Fitting a Nanobody to the Helices of Ribosomal Protein bS20

A lone histidine, with arginines close on either side, marks one end of a helical site on the small ribosomal subunit protein bS20 from a Poribacteria bacterium. That protein is the target, and the binder is a nanobody. Every structure described here is a computed model, and every outcome is a prediction drawn from such models rather than a measurement.

Target sequence: MLRLSARRPEEKFSKGVFVLHRQSAKKHARADKAKRNRNRHRKATLRTVMKQAEIALAEGNVETAQELCRTTTSLLDRAASKGVIKKGTANRQKSRLISKLHALTAEAA

Starting nanobody sequence: QVQLQESGGGLVQAGGSLRLSCAASGSISSSNWMGWYRQAPGKQREFVAISFGKVTYDAGSVKGRFTISRDNAKNTVYLQMNSLEPEDTAVYYCNVNEDLWQYWGQGTQVTVSA

Predicted complex (target, then binder):
Amino acid sequence: MLRLSARRPEEKFSKGVFVLHRQSAKKHARADKAKRNRNRHRKATLRTVMKQAEIALAEGNVETAQELCRTTTSLLDRAASKGVIKKGTANRQKSRLISKLHALTAEAA
Amino acid sequence: QVQLQESGGGLVQAGGSLRLSCAASGSISSSNWMGWYRQAPGKQREFVAISFGKVTYDAGSVKGRFTISRDNAKNTVYLQMNSLEPEDTAVYYCNVNEDLWQYWGQGTQVTVSA
Repeated sequence: MLRLSARRPEEKFSKGVFVLHRQSAKKHARADKAKRNRNRHRKATLRTVMKQAEIALAEGNVETAQELCRTTTSLLDRAASKGVIKKGTANRQKSRLISKLHALTAEAA
Repeated sequence: QVQLQESGGGLVQAGGSLRLSCAASGSISSSNWMGWYRQAPGKQREFVAISFGKVTYDAGSVKGRFTISRDNAKNTVYLQMNSLEPEDTAVYYCNVNEDLWQYWGQGTQVTVSA
């Protein structure tokens, strides 16, 4: 009972927690800014890829659209996995692309 | 981190040909997206061609004249430019998309004289 208190976990932790709390807060602020910057870049990359898929679908190039949609859906899944976009956003964008691809391939048949 | 090295630009007369190369070094998956964009003075950067997987896609303005090809073993993409016209004058940039990150080359100047 006193041995558990003798290491002074609360005293050690209160000093360590205070110093660690201040360091953790600074660390979190820098990490949050860096994460937002990376996510902005990754979102811009996604927009570029999705734009090319939309163009191929609009031009009716079935083979190109199939490959671009496959690649784009894979990237949307990776973006959701990395927390760049929400899973619901990824699912809606994938569903939209797949629907356009199905309409295109159904007309070609 | 990906590093891109473009080459093959230069001065050529209308009707001539050039072949651009872009070698990517660093950690790259075999399924990355590689392609070409160009920017003429005073204009926005515009899409030229891309290669990914077994598929290529070209902008309508260069269709039939430019051919993109890729050597996956060397992580190198090529742009064969035939029947060049003065309006093809621009800085041509290599672009690689790897794992949700875009990389751009420094650009190579292509100048087509009348």

Residues are numbered sequentially along each chain, not by an antibody scheme. Edits are always to the binder, and each mutant is compared with the parent, the best design up to that point. The starting nanobody has no reliably modeled position on the target, so its residues cannot be assigned contacts.

The first mutant, W101D, replaces a large aromatic side chain in the CDR3 loop with a small acidic one. It ranks worse than the parent. An acid might seem a natural partner for an arginine-rich target, but no dependable binding arrangement emerges.

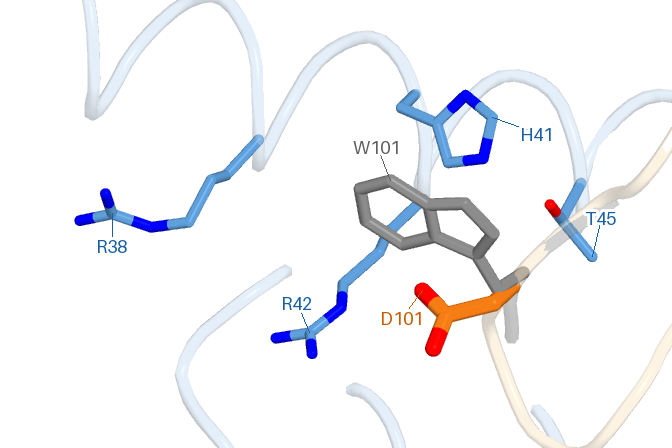
W101D near target Arg38, His41, Arg42 and Thr45, with the old side chain in gray, the new one in orange and target residues in blue. Each close-up shows one of several predicted models, with close polar atoms joined by dashes; the description keeps to bonds found in a majority of the models.

Next door in CDR3, L100N trades leucine for a polar amide of similar size. The edit is predicted to destabilize the complex. The nanobody's position remains uncertain, so the lost hydrophobic surface is only a possible cause.

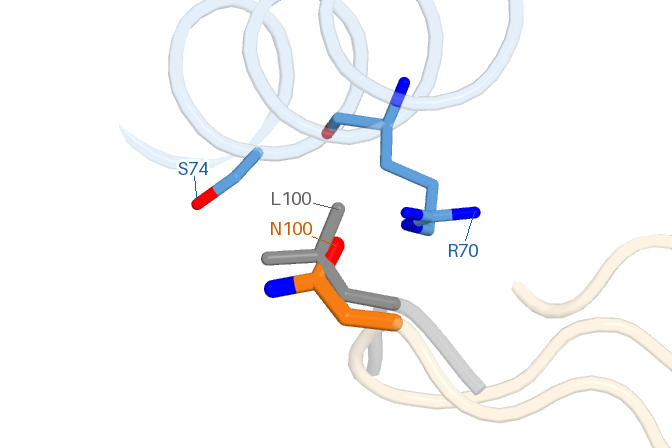
L100N with target Arg70 and Ser74, the old binder overlaid on the new pose.

F52W/W101Y enlarges an aromatic ring in CDR2 and shrinks one in CDR3. This pair also ranks worse. Keeping both positions aromatic is not enough, though the two effects cannot be separated.

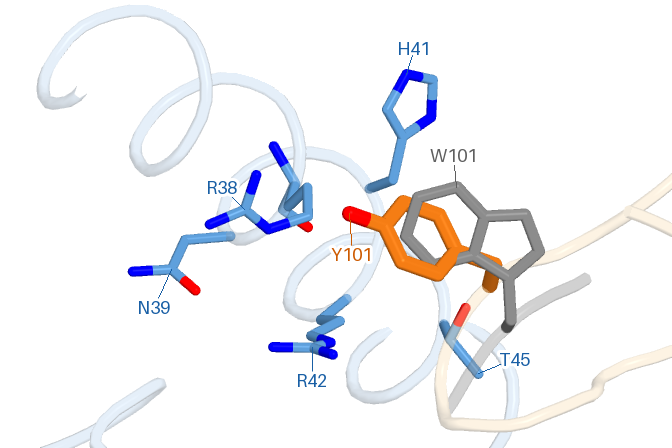
W101Y beside target Arg38, Asn39, His41, Arg42 and Thr45.

In F52W/Y57E, the same tryptophan accompanies a tyrosine-to-glutamate edit farther along CDR2. The mutant ranks below the parent, and its placement is too uncertain to show which edit is responsible.

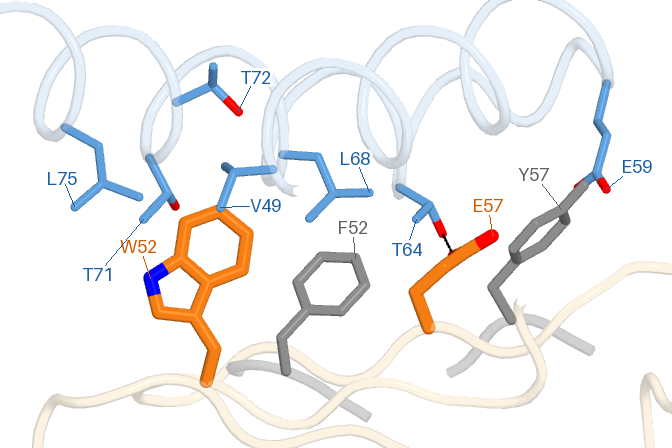
F52W/Y57E with target residues including Val49, Glu59, Thr64, Leu68 and Thr71.

W101E puts an acid with a longer reach than aspartate in place of the CDR3 tryptophan. The prediction is a less stable complex. Both acids have now fared poorly here, which suggests that negative charge is no substitute for the broad indole ring.

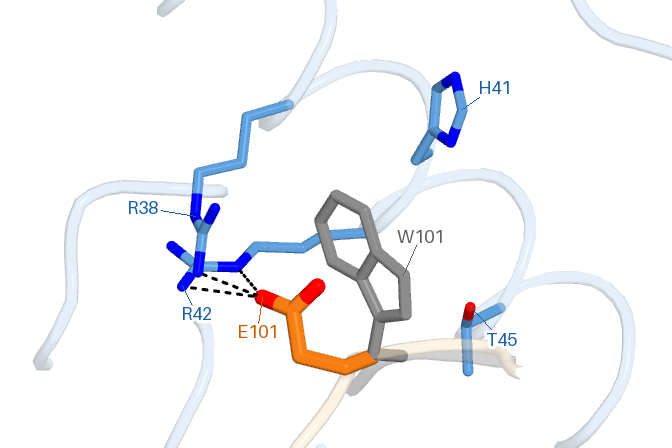
W101E near target Arg38, His41, Arg42 and Thr45.

D99L removes an acid from CDR3 and supplies a hydrophobic side chain. It ranks worse. The charge may be useful against this basic protein, but there are no trustworthy contacts to confirm that.

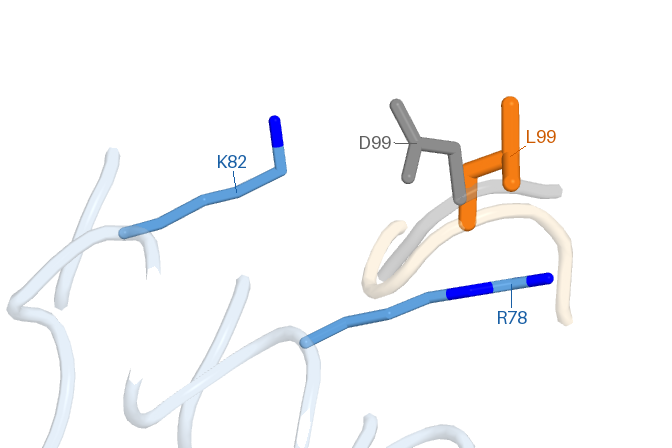
D99L alongside target Arg78 and Lys82.

The double mutant D99V/L100F swaps that acid for valine and gives its neighbor an aromatic ring. Together the edits are predicted to destabilize the complex, and the more hydrophobic loop still finds no definite site.

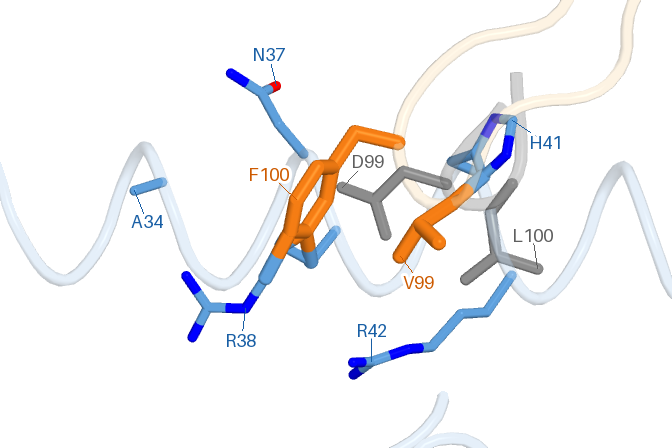
D99V/L100F near target Asn37, Arg38, His41 and Arg42, the old binder overlaid on the new pose.

Q102D shortens a neutral CDR3 side chain and makes it acidic. The parent again ranks better than the mutant, for reasons the unsettled model cannot reveal.

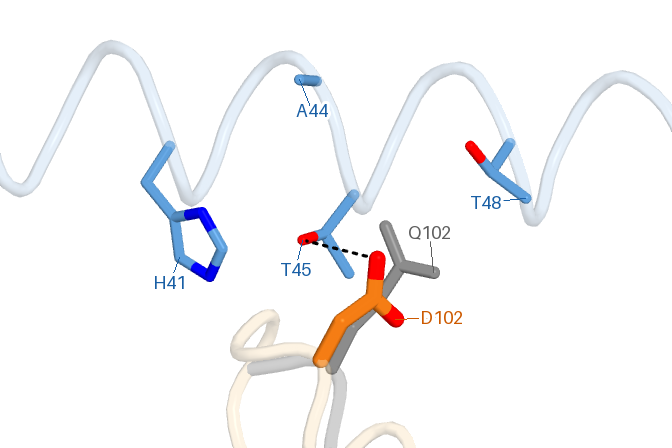
Q102D with target His41, Ala44, Thr45 and Thr48.

D99Q/L100I keeps position 99 polar but uncharged, and moves the branch at position 100 closer to the backbone. Modest as these edits are, the mutant ranks worse. Either could be the cause, since no reliable interface appears.

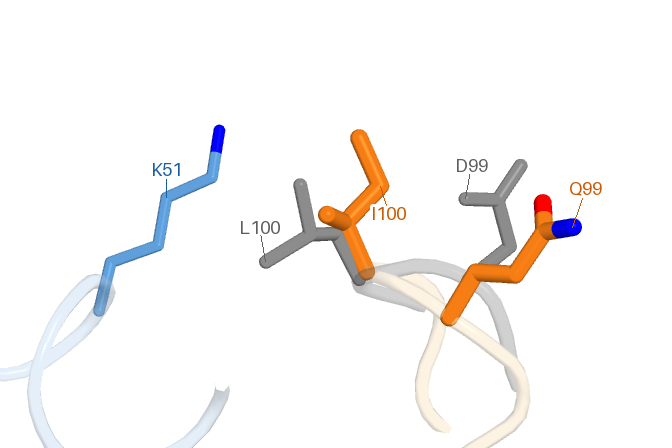
D99Q/L100I with target Lys51, the old binder overlaid on the new pose.

L100F introduces the phenylalanine alone, leaving the binder's Asp99 intact. A less stable complex is predicted, so the ring is unfavorable even when the neighboring charge is kept.

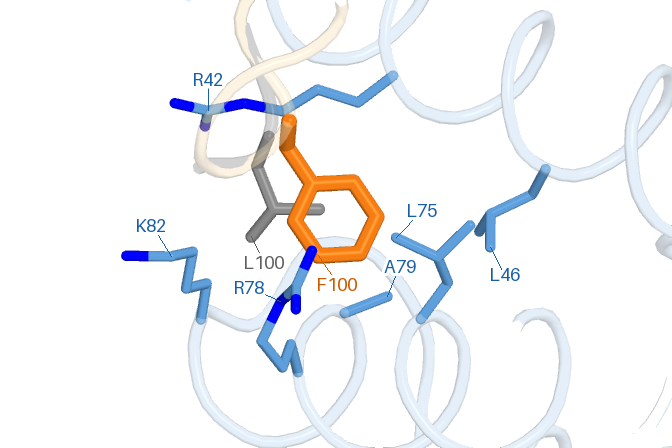
L100F among target Arg42, Leu46, Leu75, Arg78, Ala79 and Lys82.

L100M offers a flexible, unbranched hydrophobic chain at the same position. It too ranks worse. Although the nanobody's placement is still unresolved, the series hints that leucine's shape matters as well as its hydrophobicity.

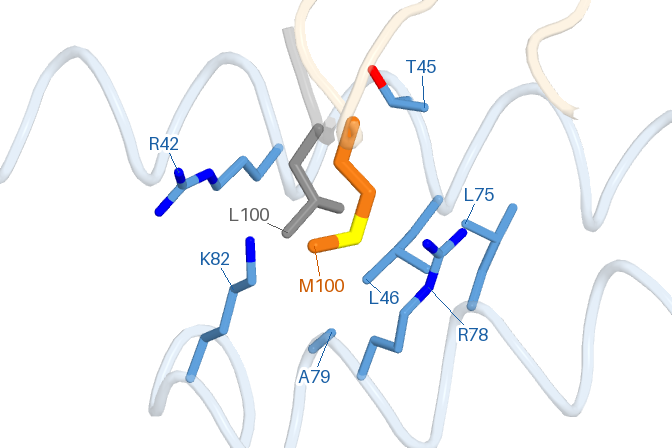
L100M with target residues including Arg42, Thr45, Leu46, Leu75 and Arg78.

V55A trims a CDR2 valine to a single methyl group. The edit is predicted to destabilize the complex, and no firm contacts are available to explain why.

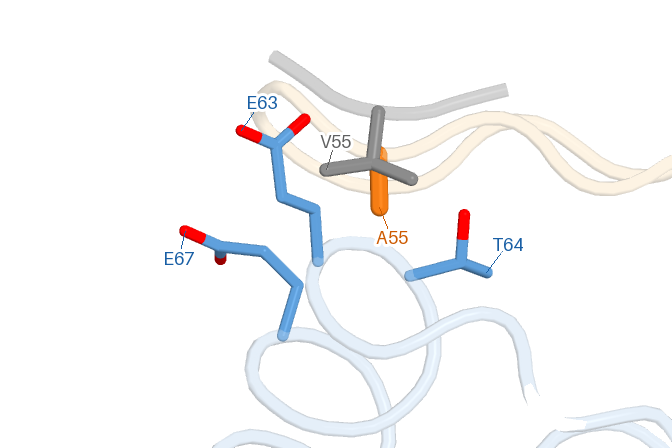
V55A next to target Glu63, Thr64 and Glu67.

G53R places a long, positively charged side chain at a CDR2 position that had none. This mutant ranks far better and becomes the parent. The nanobody now has a well-defined position, with its Arg53 lying against target Glu67 and forming a salt bridge to it. The target is basic overall, but this stretch carries a cluster of glutamates, and pairing with one plausibly anchors the loop. Local charge appears to be a better guide than net charge.

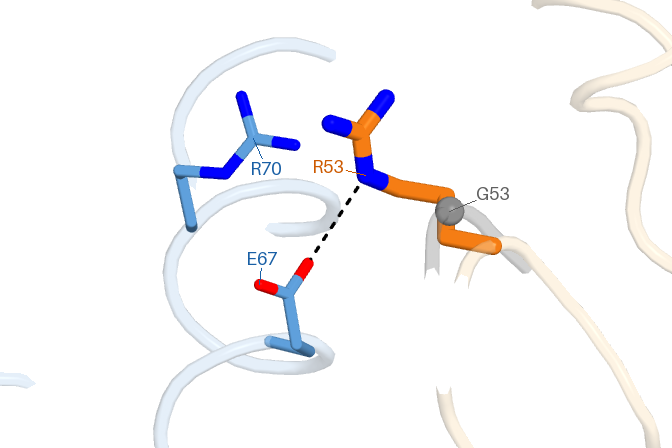
G53R beside target Glu67 and Arg70.

F52R/D99T adds a second arginine to CDR2 and neutralizes the CDR3 acid. In the parent, binder Phe52 rests on target Glu67 and Thr71, while binder Asp99 forms a salt bridge with target Arg78. The mutant ranks far worse. The new Arg52 pairs with Glu67, but Arg53 loses its own bridge, and Thr99 touches Arg78 without a charge to offer. Binder Trp33 shifts from target Val49 and Gln52 toward Glu67, and binder Val55 and Thr56 gain contacts with target Thr64. One salt bridge seems merely to have changed hands while another is lost, though neither edit can be blamed alone.

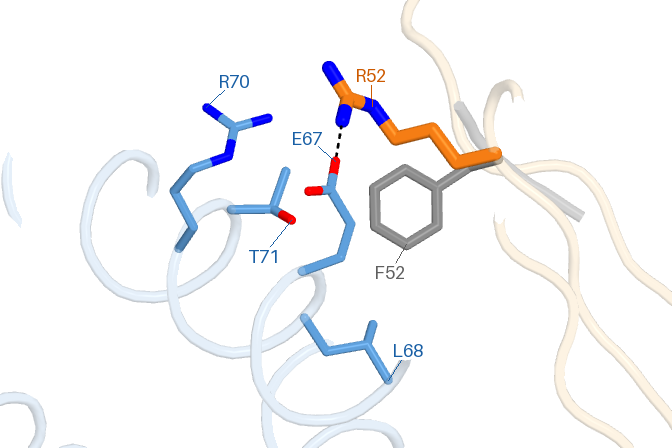
F52R with target Glu67, Leu68, Arg70 and Thr71.

Y57L alters a CDR2 tyrosine that lies against target Ile55, Ala56 and Thr64 and hydrogen-bonds to Glu59. The edit is predicted to stabilize the complex greatly, and it joins G53R in the parent. Leucine gives up the hydrogen bond but keeps the packing. Elsewhere, binder Phe47 reaches target Ile55, binder Ile50 meets target Gln52, and binder Trp33 trades its packing on Gln52 for Leu75. A compact hydrophobic side chain probably lets the surrounding surfaces fit together better, which would outweigh an exposed hydrogen bond. Glutamate, tried here earlier alongside F52W, would be a poor match for this largely nonpolar patch.

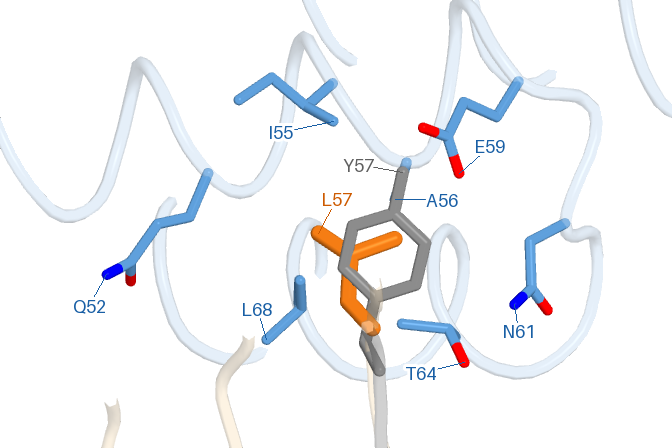
Y57L among target residues including Gln52, Ile55, Ala56, Glu59 and Thr64.

L100V shortens a CDR3 leucine that nestles among target Leu46, Leu75 and Ala79 and the long side chains of Arg42, Arg78 and Lys82. The result ranks far worse. Valine instead touches target His41 and Arg42, with a backbone hydrogen bond to Thr45. Its neighbors suffer too: binder Asp99 loses its packing on Arg78, and binder Trp101 loses its hydrogen bond to His41 and its packing on Arg42. A new contact between binder Leu57 and target Gln52 does not compensate. Leucine apparently has the length and branching to fill this pocket and hold the loop in place, consistent with the poorer ranking of every other side chain tried here.

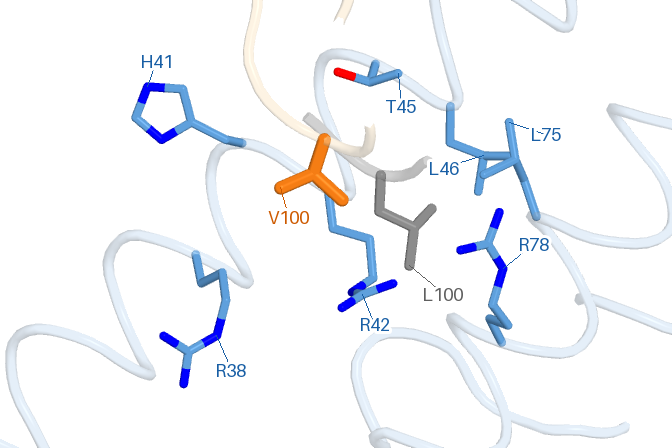
L100V with target residues including His41, Arg42, Thr45, Leu46, Leu75 and Arg78.

D58Y/N97I replaces a CDR2 aspartate that only grazes target Glu59 and a CDR3 asparagine that rests on target Val49. The mutant ranks better, and both edits are kept. Tyr58 still makes little contact, whereas Ile97 covers target Thr48 as well as Val49. Binder Phe47 and Leu57 also gain contact with target Gln52. Isoleucine is a sensible match for these methyl-bearing side chains, and removing an acid near Glu59 may ease repulsion, but the gain cannot be assigned to either edit alone.

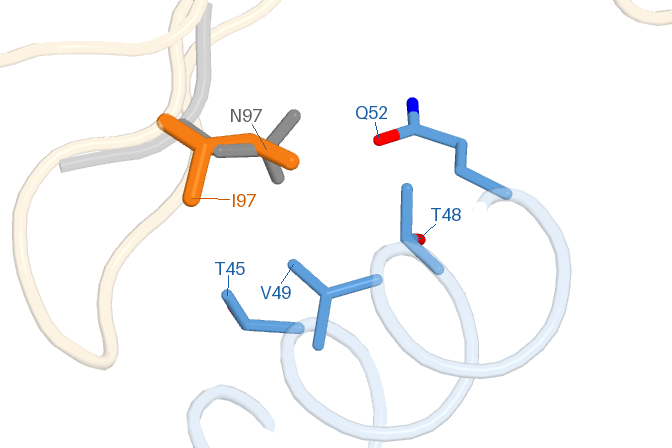
N97I beside target Thr45, Thr48, Val49 and Gln52.

The best design overall is G53R/Y57L/D58Y/N97I, which ranks far better than the start and has a confidently predicted interface.

Final nanobody sequence: QVQLQESGGGLVQAGGSLRLSCAASGSISSSNWMGWYRQAPGKQREFVAISFRKVTLYAGSVKGRFTISRDNAKNTVYLQMNSLEPEDTAVYYCNVIEDLWQYWGQGTQVTVSA

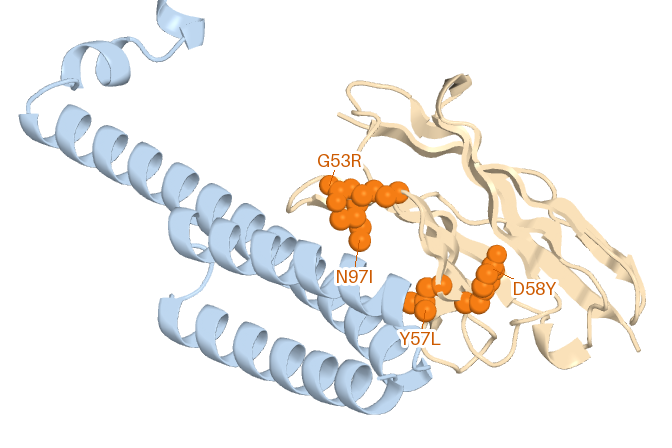
The whole final complex, with the target in pale blue, the binder in pale orange and side chains that differ from the start as orange spheres.

The predictions favor a binder with a hydrophobic center and matched charges at its edges. In the center, binder Trp33, Phe47, Ile50, Leu57 and Ile97 cover the target surface around Val49, Gln52, Ile55 and Leu68, while Trp33 and Tyr37 hydrogen-bond to Gln52. At the acidic edge, the models favor arginine at binder position 53 for target Glu67, flanked by the packing of Phe52 and Val55, with framework Lys63 pairing with target Glu59.

At the basic edge, they favor aspartate at binder position 99 for target Arg78, leucine at 100 for the pocket by Leu46 and Leu75, and tryptophan at 101 against Arg38, His41 and Arg42. Binder Gln102 adds hydrogen bonds to target His41 and Thr45 through its backbone, and another to Thr48.

The predictions argue against reshaping Leu100, trimming Val55, or placing acids at 101 or 102 simply because the target is basic, although most of that evidence comes from poorly placed models. They also disfavor crowding a second arginine onto Glu67 while removing the acid that meets Arg78. A charge is favored where it has a partner of its own, and a well-fitting hydrophobic side chain where the helices offer nonpolar surface.